The target was an antitoxin Xre/MbcA/ParS-like toxin-binding domain-containing protein from Magnetospirillum, possibly a single domain of it: MFKTQEDMTRGIAAAFAILDRWRLSQAEINGVLGFPFGTQIAEWRRGELSSMPSDVVRRFGYVVAIYRVIQKLPTGIDWLRQPIPDLDNQSPLVRMASGDVEDLRIVRDRFERILKRQQA

The starting binder was a 113-residue nanobody (VHH): DVQLVESGGGLVQPGGSLRLSCAASESNLSFYTMAWYRQGPGEQRELVAVISKSGSAEYADSVKGRFTISRDNAKNMVYLLMSNLRPEDTAVYYCNRYSSPPWGQGTQVTVSS

Residues are numbered sequentially along each chain, not by an antibody scheme. The site combined helical and loop segments of the target. At the outset, binder Leu47, Val50 and Glu58 lay against target Pro36 and Phe37, with binder Ala60 also meeting Phe37. Binder Tyr98 hydrogen-bonded to the backbone of target Ala27 and rested against Gly31, Pro36 and Ser98, while binder Thr33 and Lys53 met target Asp100. All structures and binding effects described here were computed, and only experiments could confirm them.

When serine 52 to threonine was introduced into CDR2 of the starting design, predicted binding held steady. Ser52 had no consistent contact, and the extra methyl group left threonine only grazing target Asp100. Elsewhere, binder Tyr32 reached target Gln90, but binder Thr33 lost its hydrogen bond to Asp100. These shifts brought no net benefit, and the starting design remained the current lead.

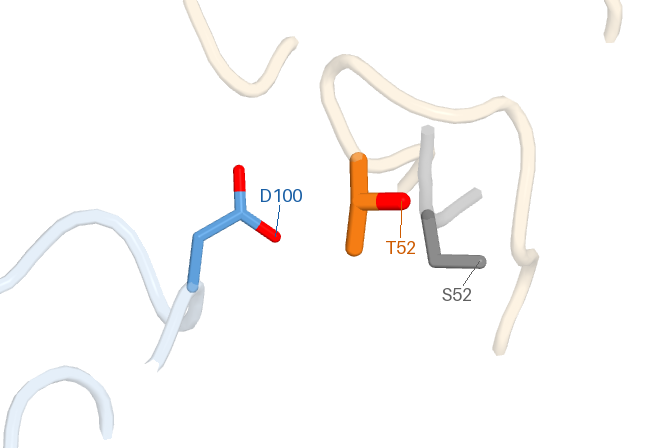
Serine 52 to threonine beside target Asp100, with the old side chain in gray, the new one in orange and target residues in blue. Each close-up shows one of several predicted models, with close polar atoms joined by dashes; the description keeps to bonds found in a majority of the models.

According to the model, valine 50 to leucine likely diminished binding severely. This CDR2 valine had sat against target Pro36 and Phe37, whereas the leucine candidate could not be placed reliably on the target. Both side chains are hydrophobic, so the longer leucine may have been a poor steric fit, although no dependable structure showed this. Valine was kept.

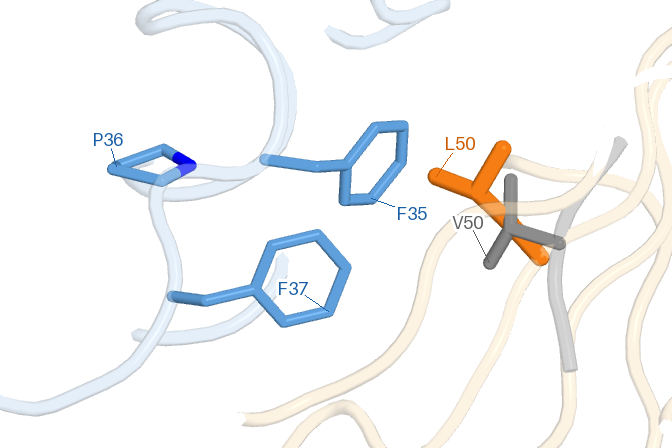
Valine 50 to leucine, shown with target Phe35, Pro36 and Phe37.

In the modelled complex, serine 99 to proline was an affinity-enhancing replacement. The CDR3 serine had only brushed target Val94, Ala97 and Ser98, while proline settled against Ala27, Glu28 and Ala97. Its nonpolar ring probably suited the alanine-lined surface and may have stiffened the loop. In CDR1, the Phe31 backbone gained a hydrogen bond to target Gln90 and Tyr32 reached target Val94, although Thr33 lost its bond to target Asp100. This candidate became the current lead.

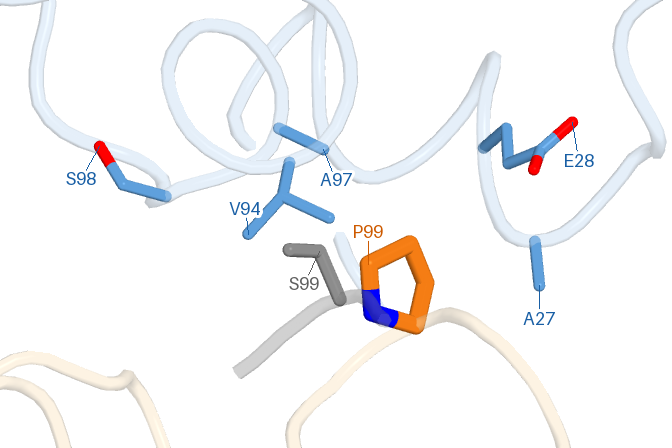
Serine 99 to proline, shown with target Ala27, Glu28, Val94, Ala97 and Ser98.

Once tyrosine 32 to leucine was made, the predicted interaction was undermined. The CDR1 tyrosine had lain against target Gln90 and Val94, and leucine made only glancing contact with either. Hydrophobicity alone was apparently no substitute for the reach and broad face of the aromatic ring. The replacement was dropped.

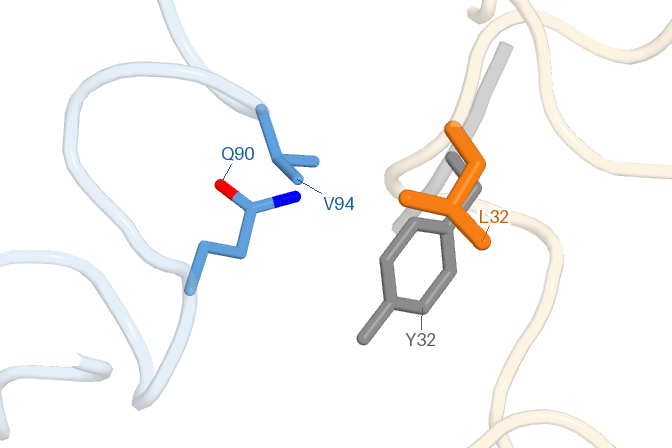
Tyrosine 32 to leucine, shown with target Gln90 and Val94.

Computed binding after phenylalanine 31 to leucine was tentatively improved. The backbone hydrogen bond from this CDR1 position to target Gln90 persisted, and leucine added a contact with target Asp88 that phenylalanine had not made. A smaller, more flexible side chain may have fitted this polar loop more easily than a rigid ring. The candidate, carrying Leu31 and Pro99, became the current lead.

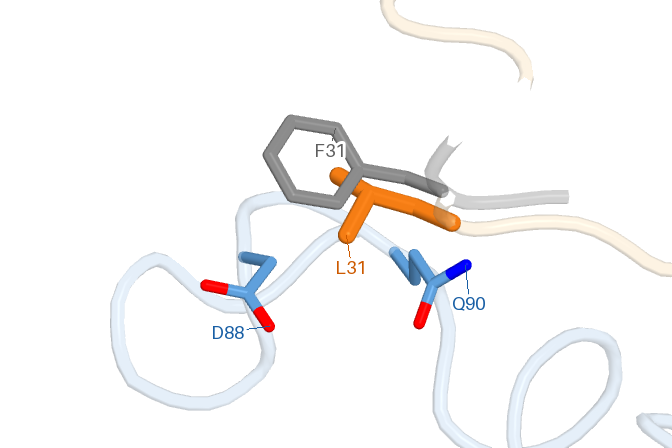
Phenylalanine 31 to leucine, shown with target Asp88 and Gln90.

The binder bearing tyrosine 98 to aspartate was predicted to hold the target far less well than the current lead. In that lead, the CDR3 tyrosine hydrogen-bonded to the backbone of target Ala27 and Gly31 and leaned on Gly31 and Pro36. With aspartate, no dependable binding arrangement emerged. A short, charged side chain presumably could neither cover this surface nor reach the same backbone atoms, and it was not adopted.

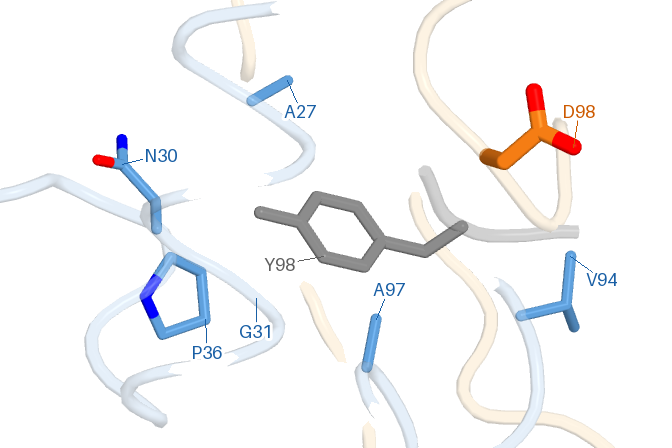
Tyrosine 98 to aspartate, with the variant laid onto the earlier design's pose beside target Ala27, Asn30, Gly31, Pro36, Val94 and Ala97.

When tyrosine 98 to isoleucine was introduced into the current lead, predicted binding declined sharply. Isoleucine met target Phe35 but had no polar group to make the hydrogen bonds to Ala27 and Gly31. The binder shifted, with its Leu47 and Val50 moving from target Pro36 to Phe35 and its Pro99 leaving target Ala27. The new hydrophobic contacts apparently could not make up for the lost anchoring, so tyrosine stayed.

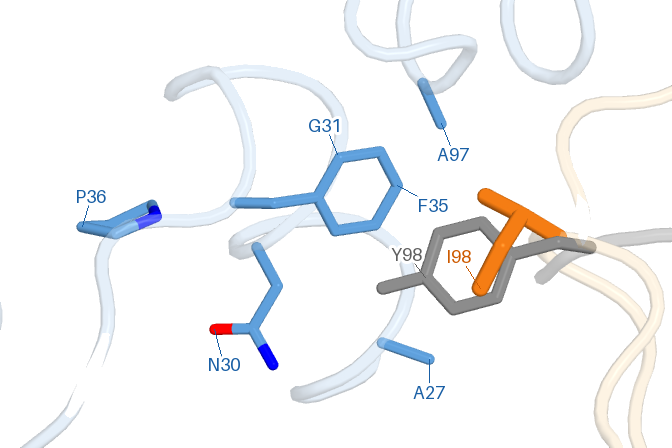
Tyrosine 98 to isoleucine, shown with target Ala27, Asn30, Gly31, Phe35, Pro36 and Ala97.

The model indicated that tyrosine 98 to arginine likely weakened binding greatly. The position of this candidate on the target was too uncertain for new contacts to be assigned. Arginine is long and can donate hydrogen bonds, but it is also flexible and charged. The result suggested that the surface around target Ala27, Gly31 and Pro36 preferred a neutral ring with a precisely placed hydroxyl. The current lead was unchanged.

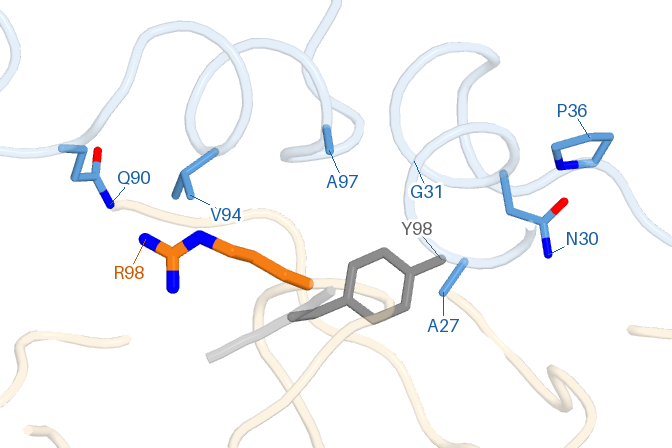
Tyrosine 98 to arginine, shown with target Ala27, Asn30, Gly31, Pro36, Gln90, Val94 and Ala97.

For the binder in complex with the target, glutamate 58 to lysine was computed to raise affinity. The CDR2 glutamate had rested against target Phe37, whereas lysine hydrogen-bonded to the backbone of Gly34. A lysine amine can donate to a backbone carbonyl, which a charged glutamate cannot, and this plausibly contributed. The surrounding contacts also rearranged: binder Thr33, Val50 and Tyr98 engaged target Phe35, while Leu47, Val50 and Tyr98 released Pro36. Lys58 joined Leu31 and Pro99 in the current lead.

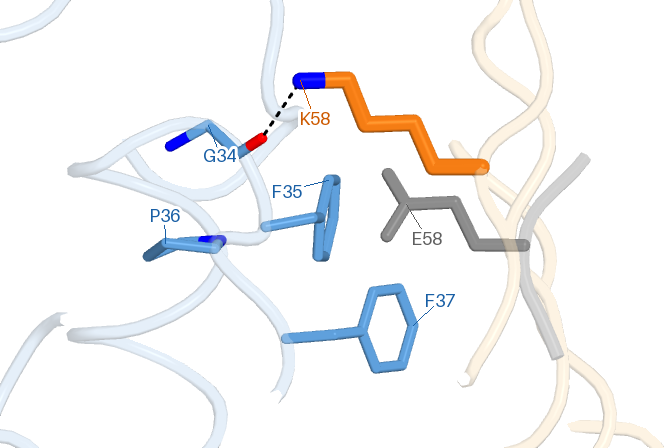
Glutamate 58 to lysine, shown with target Gly34, Phe35, Pro36 and Phe37.

Once tyrosine 59 to asparagine was made, the modelled interaction remained about as strong as in the current lead. Both side chains at this CDR2 position only skimmed target Phe37. Exchanging a large ring for a small amide therefore seemed to remove little that the interface used. With nothing gained, the replacement was not carried forward.

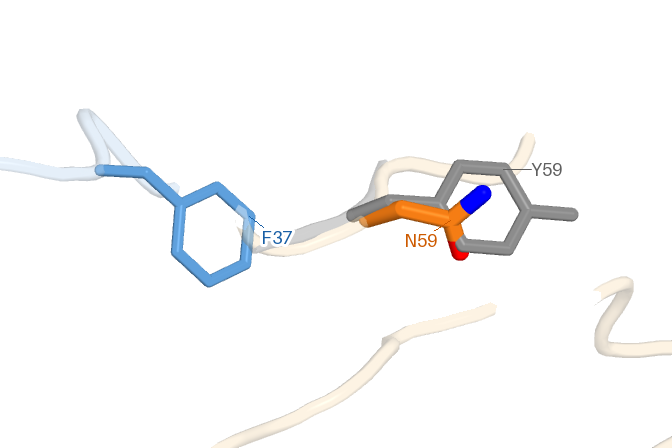
Tyrosine 59 to asparagine, shown with target Phe37.

Binding after tyrosine 98 to lysine was, as a tentative prediction, greatly reduced. In the current lead, tyrosine lay against target Ala27 and Phe35 and hydrogen-bonded to the Ala27 backbone. Lysine kept only the Phe35 contact, and the adjacent binder Pro99 came away from target Ala27 and Glu28. Added contacts from binder Lys58 to target Phe35 and Phe37 did not compensate. Tyr98 thus appeared to position its neighbor as well as itself, and it was retained.

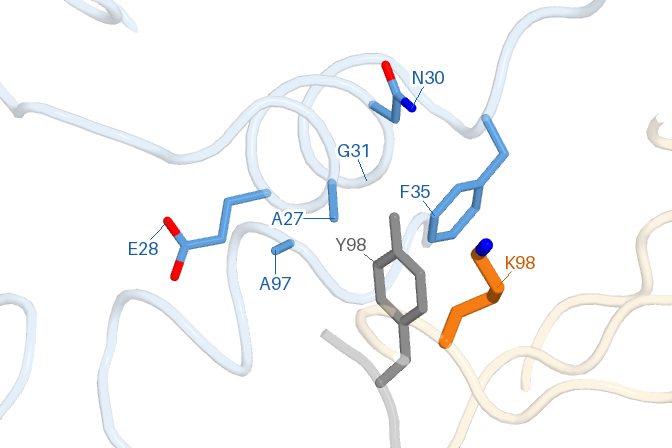
Tyrosine 98 to lysine, shown with target Ala27, Glu28, Asn30, Gly31, Phe35 and Ala97.

The binder bearing lysine 58 to leucine was expected to adhere less well than the current lead. Leucine lay against target Phe35 but gave up the hydrogen bond to the Gly34 backbone, and binder framework residues Leu47 and Ala60 lost hold of target Phe37. Together with the glutamate result, this suggested that a long hydrogen-bond donor served position 58 better than simple contact with the nearby rings. Lysine was kept.

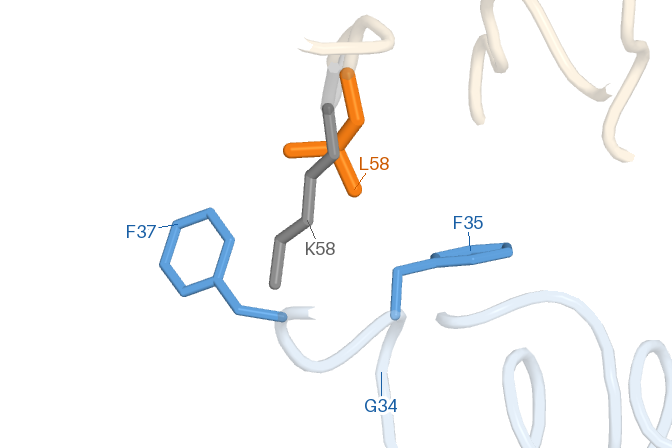
Lysine 58 to leucine, shown with target Gly34, Phe35 and Phe37.

When tyrosine 32 to leucine was introduced again, now into a lead containing Leu31 and Lys58, predicted binding fell steeply. Leucine lost target Val94 and only just reached Gln90, and binder Pro99 separated from target Val94 and Ala97. New hydrogen bonds from binder Ser52 and Ser54 to target Asp100 did not offset this. The penalty was larger than before, possibly because the loss of contact now extended into CDR3. The candidate was set aside.

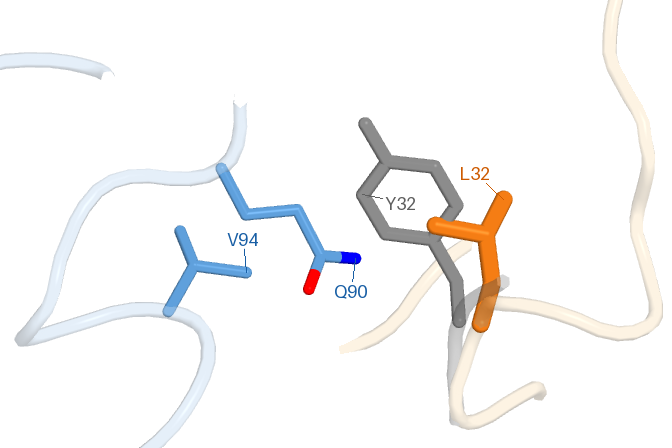
Tyrosine 32 to leucine, shown with target Gln90 and Val94.

By the model's estimate, lysine 53 to tyrosine likely diminished binding substantially. The CDR2 lysine had formed a salt bridge with target Asp103, despite lying near the similarly charged Arg95. Tyrosine removed that potential repulsion, contacted Ser98 and Asp103, and hydrogen-bonded to the latter, but it could not preserve the charge pair. Binder Leu31 also lost contact with target Asp88. The salt bridge appeared to be worth more than its neutral substitute, so Lys53 remained.

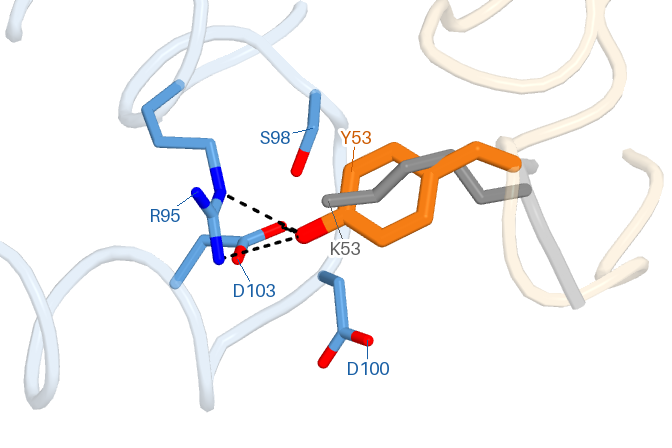
Lysine 53 to tyrosine, shown with target Arg95, Ser98, Asp100 and Asp103.

In the computed complex, tyrosine 59 to phenylalanine was an affinity-neutral replacement. Removing the hydroxyl left the same marginal contact with target Phe37. As with asparagine, the result pointed to a peripheral position where the choice of side chain mattered little. The current lead kept its tyrosine.

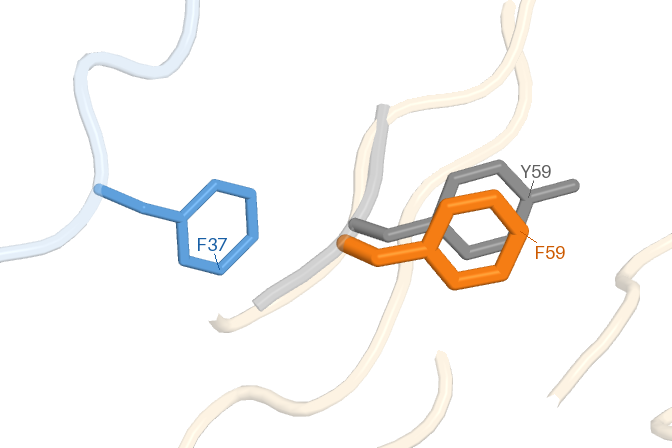
Tyrosine 59 to phenylalanine, shown with target Phe37.

Once tyrosine 32 to lysine was made, the predicted interaction was badly weakened. Lysine retained only slight contact with target Gln90, and both it and binder Pro99 were out of touch with target Val94. Binder Ser52 and Ser54 gained hydrogen bonds to target Asp100, and binder Lys53 formed a salt bridge with it, yet these did not rescue the candidate. Like leucine, lysine apparently could not cover the surface that the ring had occupied, and it was discarded.

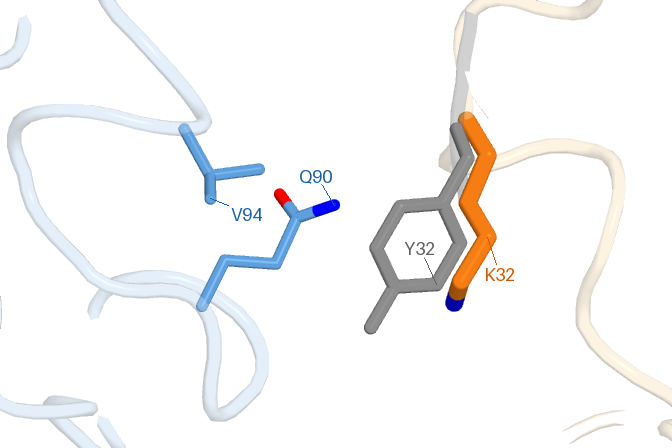
Tyrosine 32 to lysine, shown with target Gln90 and Val94.

Modelled binding after leucine 31 to glutamine was tentatively unchanged. Glutamine preserved both the contact with target Asp88 and the backbone hydrogen bond to target Gln90. Since polar and nonpolar side chains performed alike, moderate size and flexibility seemed more important here than hydrophobicity. Leucine stayed in the current lead.

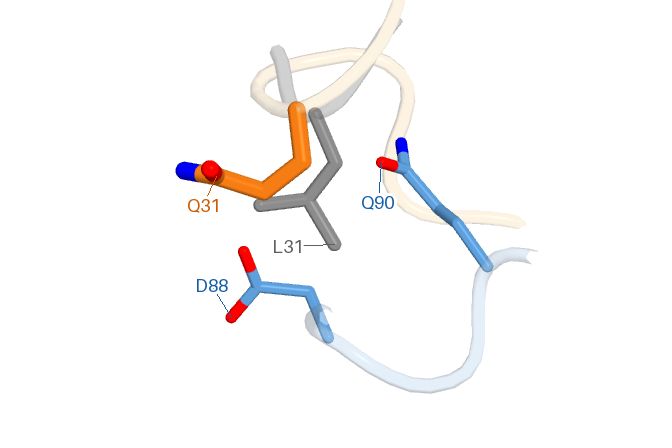
Leucine 31 to glutamine, shown with target Asp88 and Gln90.

The best design overall combined serine 99 to proline, phenylalanine 31 to leucine and glutamate 58 to lysine. It was predicted to bind far better than the starting nanobody, through a confidently modelled interface.

Its sequence was: DVQLVESGGGLVQPGGSLRLSCAASESNLSLYTMAWYRQGPGEQRELVAVISKSGSAKYADSVKGRFTISRDNAKNMVYLLMSNLRPEDTAVYYCNRYPSPPWGQGTQVTVSS

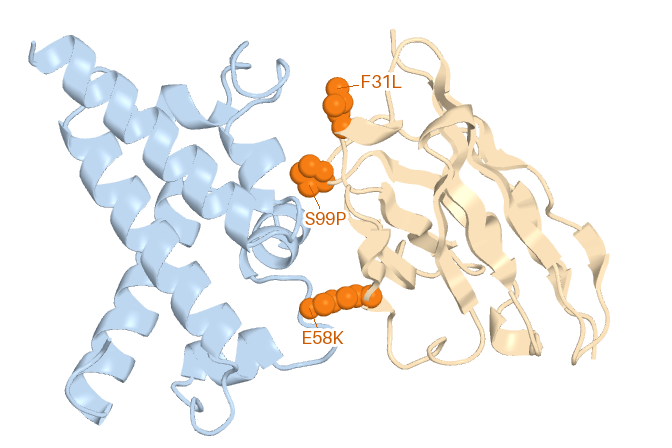
The whole final complex, with the target in pale blue, the binder in pale orange and the side chains that differ from the start as orange spheres.

Taken together, the predictions favored tyrosines at binder positions 98 and 32. Tyr98 lay against target Ala27 and Phe35 while hydrogen-bonding to the Ala27 backbone, and Tyr32 covered target Gln90 and Val94. Proline was preferred at 99, against target Ala27, Glu28, Val94 and Ala97. Lysine was favored at 53, to pair with target Asp103, and at 58, to reach the target Gly34 backbone. Position 31 suited a medium-sized flexible residue, leucine or glutamine, beside target Asp88. Compact Val50 met target Phe35, as did Thr33, and Leu47 and Ala60 met target Phe37, although those last three binder positions were never varied.

The predictions argued against charged or aliphatic substitutes for Tyr98 and Tyr32, lengthening Val50 to leucine, and giving up the charge pair at 53 or the hydrogen-bond donor at 58. The replacements tried at 52 and 59 made little difference, and extra polar contacts with target Asp100 did not make up for lost packing around target Gln90 and Val94.